Engineer: The target is a tetratricopeptide TPR_1 repeat-containing protein from Pseudothermotoga. Its helices mix charged, amide and hydrophobic side chains, so an 85-residue minibinder must cover greasy patches while finding partners for polar groups.

Target: MSIEEIFQKAVQLSQDGQFEEAEKLYKQCLEIEPGHPEIWNNLGNIYRRVGQIAKSIEAYQKAIELDSSYAPAYLNLACTLLTIDRYDMAKLVLLKLVNMNFQVAKSLAMLVVCHLQLNEQIEALKLFRENKDNQEFLNELEEYGVLNYLFELDKQWSMI

Starting binder: SIYDANGRESKVPDENEVLARFRIRLNYLPKGVALRLERIFYAYYERGESREEFRRNARELARDFPRELRRIADRFEREMREARA

Predicted starting complex, target first:
């Protein structure tokens, strides 16, 4: 089987929920082409699905090391860091990601959430005010339940 | 959310993401709700108020803000069911 055929079979196995088999095939691909950030990203997704959070983070970080402009890995890493309440680390990742024109509304909403969780209200409000005309951004904020809080915060700071 | 190599999003979150969103949503309830919730937990866990007083205060909170709390609970149940599917 060619490396492309092995990769596509691994993708299908992962979609079918056969994570151990998919992992084996992705690792075979890495033996042939170790500098492949997409494979590390997909391994990270497997580790996240099976609850191996530390391995997931390591895999996404490896993808970023191989290609510092590979946006999917940045977003996956940030999402994963949020699940373990590491808002400080997620913020640093998202600050890089928002400059990559990838899932911008989601990336900005996540960055606002990180600022709020870190008690950085001025930074959160600045981003909110700059983007509150974007409905997709507002929808993403509502996915975290922070939208009404931000409208009230904005109102309070406008009275100063 | 999880993004594949082509940038496609899986819209079904995993259990850890569902739990994280639930925790965040609770932190940003309307200020009146959040303050009362904080006072209720502080009184029970830090000051040792009775279980009966805790239940009374929780019932009053649920009576006063039923839509917000119901919405968060319903969303948690739906998202967790989807993550486990």
């Amino acid at each position: 089987m060619s490396i492309e055929e092995i990769f596509q079979k691994a993708v299908q196995l992962s979609q079918d929920g056969q994570f151990e088999e998919a992992e084996k095939l992705y690792k075979q691909c890495l033996e042939i082409e170790p500098g492949h950030p997409e494979i590390w990203n997909n391994l990270g997704n497997i580790y996240r699905r099976v609850g191996q959070i530390a391995k997931s983070i390591e895999a996404y970080q490896k993808a970023i090391e191989l290609d510092s402009s590979y946006a999917p890995a940045y977003l996956n890493l940030a999402c994963t860091l949020l699940t373990i309440d590491r808002y400080d680390m997620a913020k640093l990742v998202l600050l890089k990601l928002v400059n990559m024109n990838f899932q911008v509304a989601k990336s900005l909403a996540m960055l606002v959430v990180c600022h709020l969780q870190l008690n950085e209200q001025i930074e959160a409000l600045k981003l909110f005010r700059e983007n509150k005309d974007n409905q997709e951004f507002l929808n993403e904020l509502e996915e975290y339940g922070v939208l009404n809080y931000l409208f009230e915060l904005d109102k309070q700071w406008s009275m100063i | 959310s999880i993004y594949d190599a082509n940038g496609r999003e899986s819209k079904v979150p995993d259990e850890n993401e569902v739990l994280a969103r639930f925790r965040i949503r609770l932190n940003y309830l309307p200020k009146g709700v959040a303050l009362r919730l904080e006072r209720i937990f502080y009184a029970y866990y830090e000051r040792g108020e009775s279980r009966e007083e805790f239940r009374r205060n929780a019932r009053e909170l649920a009576r006063d803000f039923p839509r917000e709390l119901r919405r968060i609970a319903d969303r948690f149940e739906r998202e967790m069911r989807e993550a486990r599917a």

Analyst: All the structures and binding effects here come from computation, not measurement.

Engineer: The first step is Arg47Gly, at a binder position in the first helix with no lasting target contact. How does it alter recognition?

Analyst: Predicted recognition improves, and the change enters the running best. Glycine makes no lasting contact either, so the effect is presumably indirect. Elsewhere, binder Val12 now rests against target Arg49, and binder Ile24 against target Gln117.

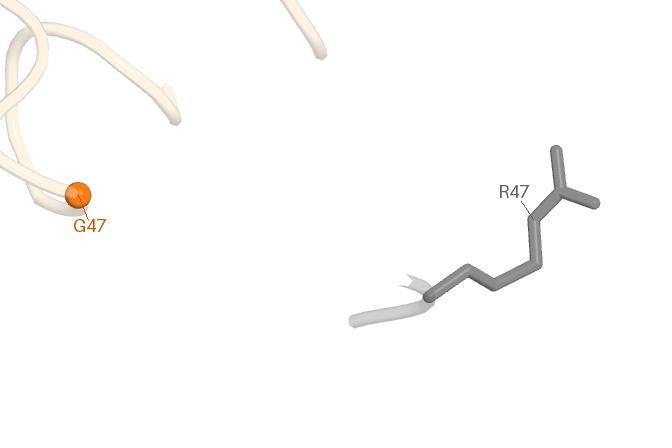
Arg47Gly, with the old residue gray and the new orange; target residues, otherwise blue, are too distant to appear. Here and below, any dashes link polar atoms that lie close in one sampled model; only those that persist from model to model count as bonds in the text.

Engineer: Binder Asn16, in that helix, lies against target Thr83. Is Asn16Leu the better binder?

Analyst: No, it is predicted worse. Leucine also reaches target Ile53, but binder Val12 loses its hold on target Arg49, which may outweigh the added packing.

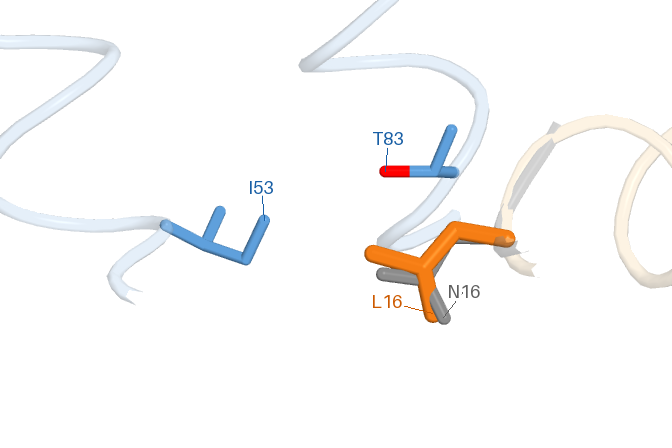
Asn16Leu beside target Ile53 and Thr83.

Engineer: Binder Ala20, a turn along, grazes target Leu82 and Thr83. Does Ala20Ser make the binder stickier?

Analyst: No, it is modelled as about equally sticky. Serine meets Thr83 and hydrogen-bonds to the Leu82 backbone, perhaps only repaying the cost of shedding water.

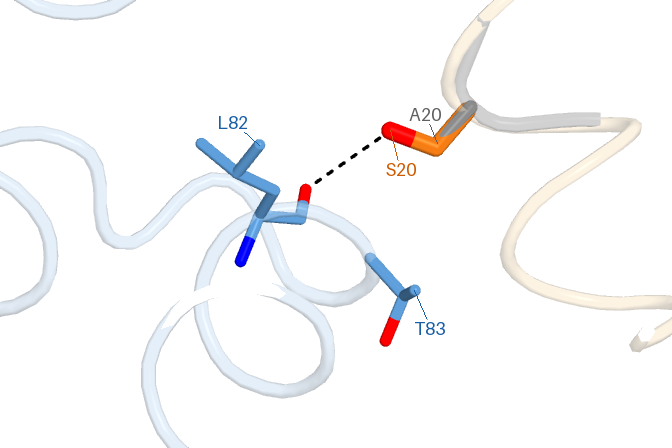
Ala20Ser beside target Leu82 and Thr83.

Engineer: The binder's helical Ile24 nestles against target Val113, Gln117 and Tyr144. Does Ile24Leu lose affinity?

Analyst: Yes, predicted affinity is lost. Leucine keeps those partners and adds target Tyr87, but the backbone hydrogen bond between binder Arg25 and target Tyr144 disappears. Isoleucine's branching may fit better.

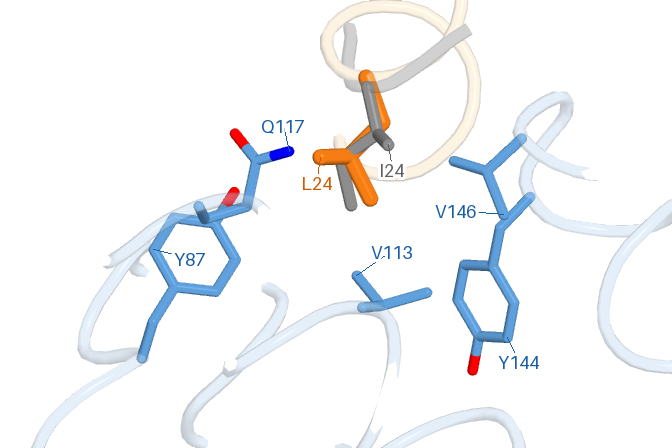
Ile24Leu among target Tyr87, Val113, Gln117 and Tyr144.

Engineer: Binder Glu17, also helical, forms a salt bridge with target Arg48. Does Glu17Asp push affinity up or down?

Analyst: Neither direction, the prediction suggests. The shorter aspartate hardly reaches Arg48, so this bridge seems dispensable, or shifts elsewhere compensate.

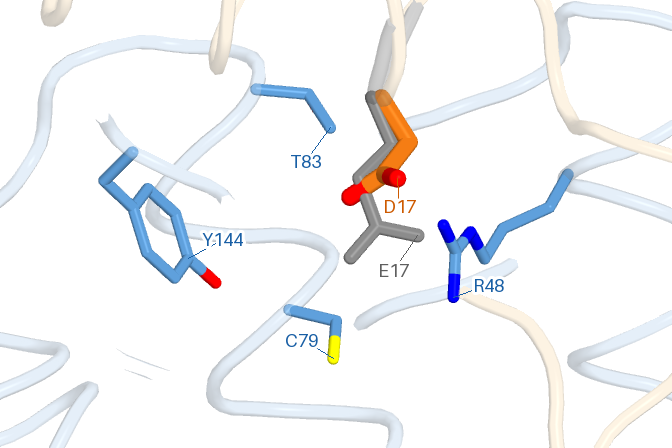
Glu17Asp near target Arg48 and Thr83.

Engineer: In the same helix, binder Arg25 pairs with target Glu142, hydrogen-bonds to the backbones of Glu142 and Tyr144, and touches Gly145. Does Arg25Glu leave affinity intact?

Analyst: No, computed affinity drops. Of those contacts only Gly145 remains, and target Glu142 and Glu143 probably repel the new acid.

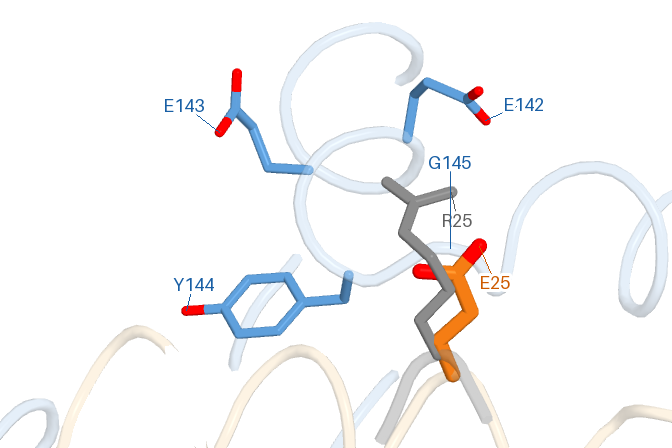
Arg25Glu beside target Glu142 through Gly145.

Engineer: Binder Ala5, in a loop, touches target Glu38, and its backbone hydrogen-bonds to target Asn42 and Tyr70. How does Ala5Arg alter recognition?

Analyst: Predicted recognition worsens. Arginine gains a salt bridge with Glu38, but both backbone bonds go. The long, charged side chain may unsettle the loop.

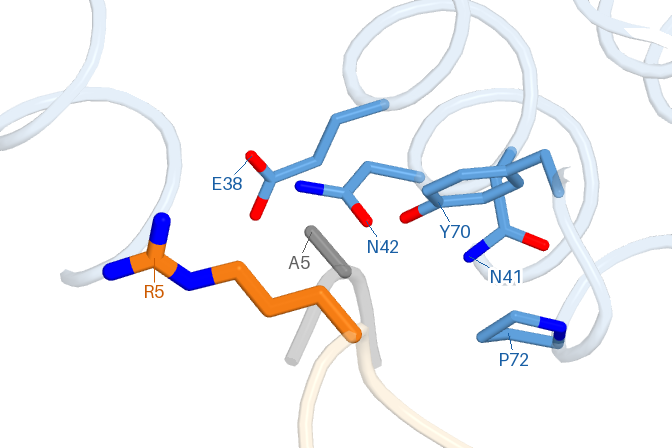
Ala5Arg near target Glu38, Asn42 and Tyr70.

Engineer: Is Ala5His, replacing that same alanine, the better binder?

Analyst: No, it is predicted comparable. Histidine retains alanine's contacts, adds a hydrogen bond to target Asn42 and reaches target Phe7 and Val11. Apparently there is room for bulk, but no reward.

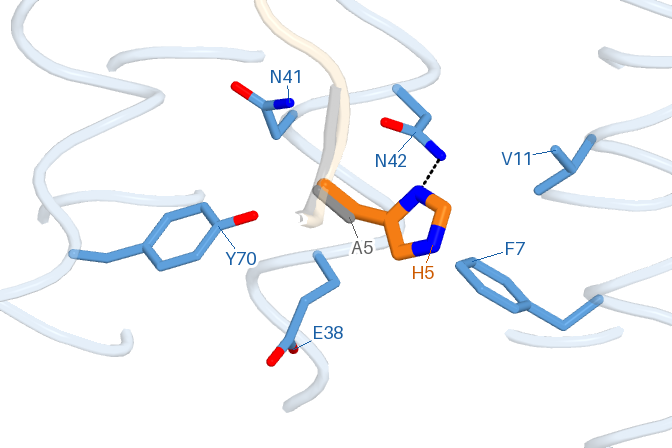
Ala5His among target Phe7, Val11, Glu38 and Asn42.

Engineer: Binder Asp14 forms a salt bridge from a loop to target Arg48. Does Asp14Asn make the binder stickier?

Analyst: No, it is modelled as less sticky. Asparagine only brushes Arg48, and binder Val12 lets go of target Arg49. Since the shape hardly changes, the charge probably matters.

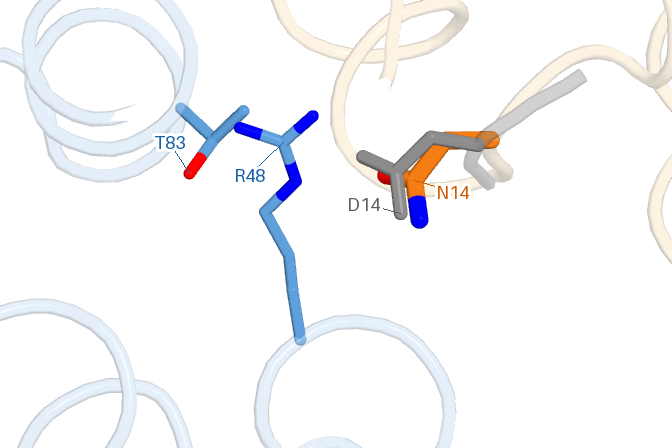
Asp14Asn near target Arg48 and Thr83.

Engineer: The binder's helical Arg23 pairs with target Asp85 and hydrogen-bonds to the target's Thr83 backbone. Does Arg23Lys lose affinity?

Analyst: No, predicted affinity is preserved. Lysine drops the hydrogen bond but keeps the salt bridge, suggesting that a positive charge suffices.

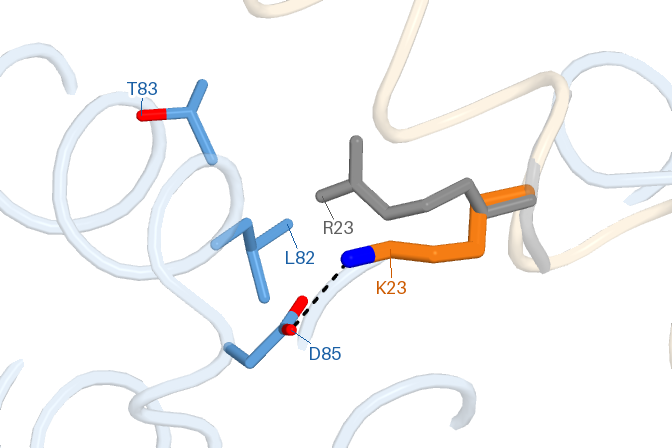
Arg23Lys beside target Thr83 and Asp85.

Engineer: Binder Glu9, on the second strand, skims target Lys106. Which way does Glu9Met push affinity?

Analyst: Neither way, as computed. Methionine finds no stable partner, and there was probably little to lose.

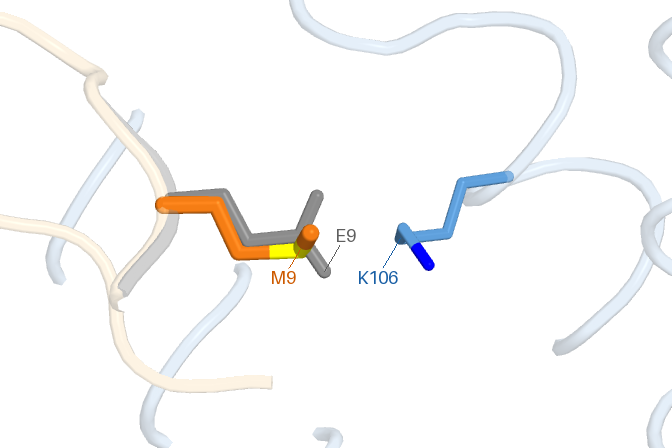
Glu9Met near target Lys106.

Engineer: Back at binder Asn16, against target Thr83, does Asn16Glu leave affinity intact?

Analyst: No, predicted affinity drops. Glutamate still touches Thr83, while binder Ala5 loses its backbone bonds to the target. With leucine also worse, a neutral polar residue may suit this spot, though the local contacts don't show why.

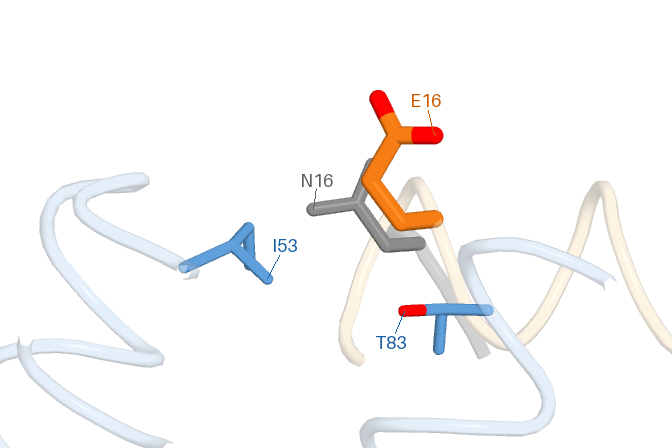
Asn16Glu beside target Ile53 and Thr83.

Engineer: Binder Ile2, on the first strand, lies against target Asn45, Arg48 and Arg49. How does Ile2Val alter recognition?

Analyst: Modelled recognition worsens. Valine no longer reaches Arg49, and binder Val12 loses its backbone bond to that residue. Isoleucine's extra carbon may help hold the arginine in place.

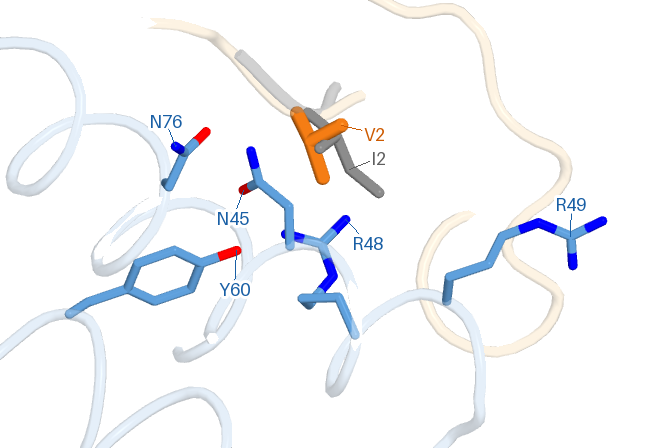
Ile2Val among target Asn45, Arg48 and Arg49.

Engineer: Binder Pro30 sits within the first helix, without persistent target contact. Is Pro30Val the better binder?

Analyst: Yes, it is predicted far better, and the change joins the running best. Valine has no persistent contact either. Proline lacks a backbone hydrogen-bond donor and can bend helices, so replacing it may let this one settle against the target.

Elsewhere, binder Tyr3 trades packing against target Gln103 for Asn76, binder Gly7 bonds to target Gln103, and binder Arg25 bonds to the target's Glu143 backbone. Binder Ala5 loses its backbone bonds, so that loss alone may not explain the earlier setbacks.

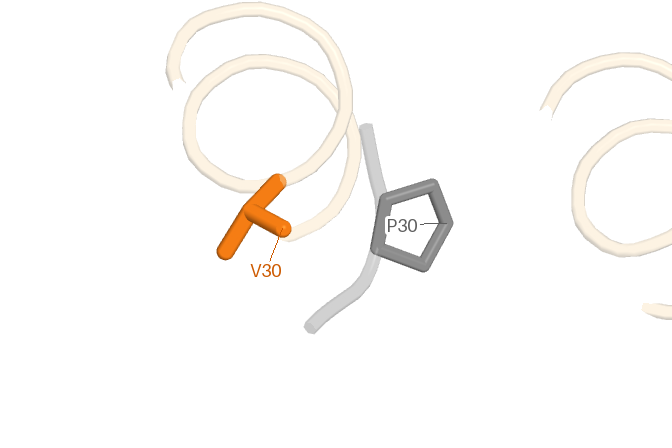
Pro30Val, with no target residue close enough to draw.

Engineer: Binder Pro13, in a loop, also lacks a regular target partner. Does Pro13Leu make the binder stickier?

Analyst: No, it is predicted about equally sticky, although binder Arg21 gains a salt bridge with target Glu143. Leucine finds no partner, and a loop probably accommodates proline more easily than a helix does.

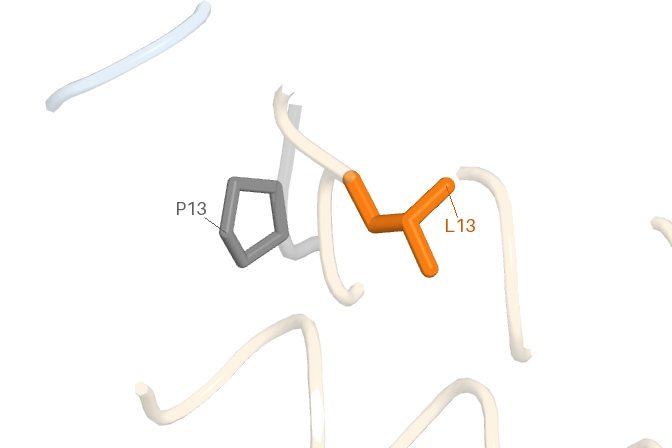
Pro13Leu, with no target residue near enough to show.

Engineer: The binder's own Glu38, in the first helix, grazes target Gln156. Does Glu38Met lose affinity?

Analyst: No, computed affinity is preserved. Methionine's contact is just as faint, suggesting a peripheral position.

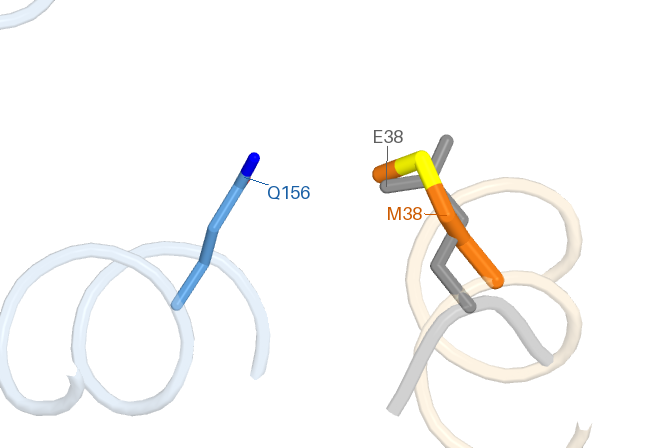
Glu38Met near target Gln156.

Engineer: Nearby, binder Arg36 leans on target Glu152. Does Arg36Lys move affinity up or down?

Analyst: Neither, by prediction. Lysine keeps the contact and the charge, which likely makes it an adequate substitute.

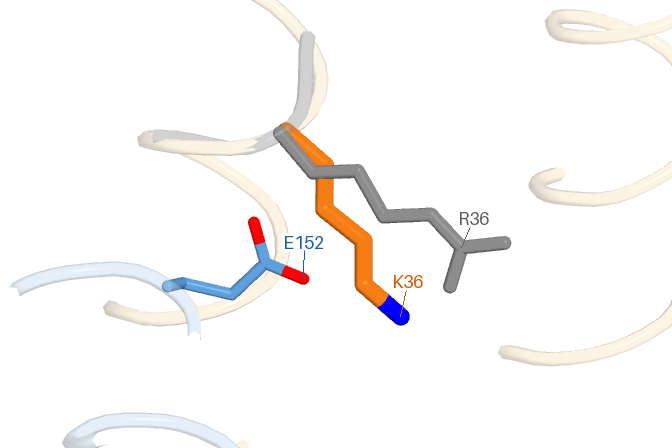
Arg36Lys beside target Glu152.

Engineer: Binder Arg39, a turn along, pairs with target Glu152 and touches target Met159 and the like-charged Lys155. Does Arg39Glu leave affinity intact?

Analyst: Yes, predicted affinity is intact. Glutamate pairs with Lys155 but sits near Glu152, so the exchanged attraction and repulsion plausibly balance.

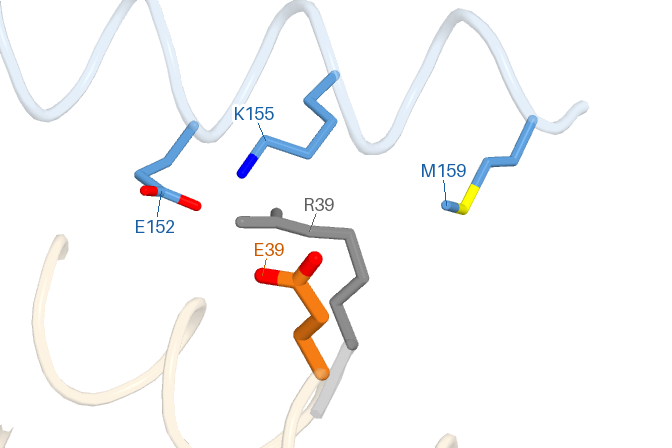
Arg39Glu among target Glu152, Lys155 and Met159.

Engineer: Which design is best overall?

Analyst: The one carrying just Arg47Gly and Pro30Val, predicted to bind far better than the start: SIYDANGRESKVPDENEVLARFRIRLNYLVKGVALRLERIFYAYYEGGESREEFRRNARELARDFPRELRRIADRFEREMREARA

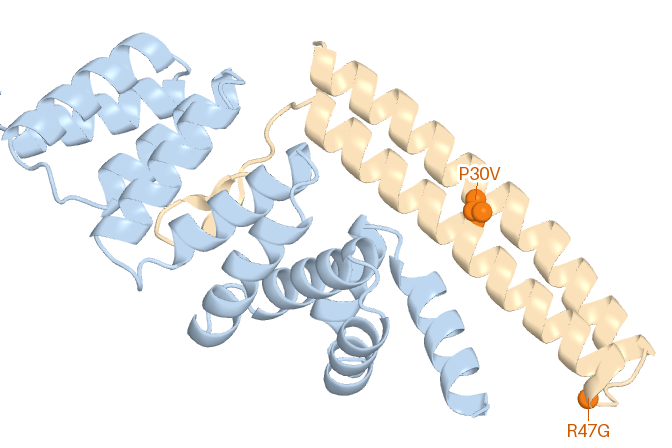
The final complex, with the target pale blue, the binder pale orange, and Arg47Gly and Pro30Val marked by orange spheres.

Engineer: What does this target want from a binder?

Analyst: The predictions favor isoleucine at binder positions 2 and 24, against target Arg49 and Tyr144 respectively. They also favor an acid at 14 for target Arg48, asparagine at 16, a positive charge at 23 for target Asp85, and arginine at 25 beside the target's glutamates. Binder Tyr3, by target Asn76 and Lys106, and binder Tyr28, by target Gln117 and Tyr149, appear to be anchors, though no change tests them.

The predictions argue against shortening binder position 2, rebranching 24, neutralising 14, reversing the charge at 25, or placing arginine at 5 or leucine or glutamate at 16. Extra contacts alone promise little. Both predicted gains come from first-helix positions without lasting target contact, which suggests that how the helix presents its side chains matters too.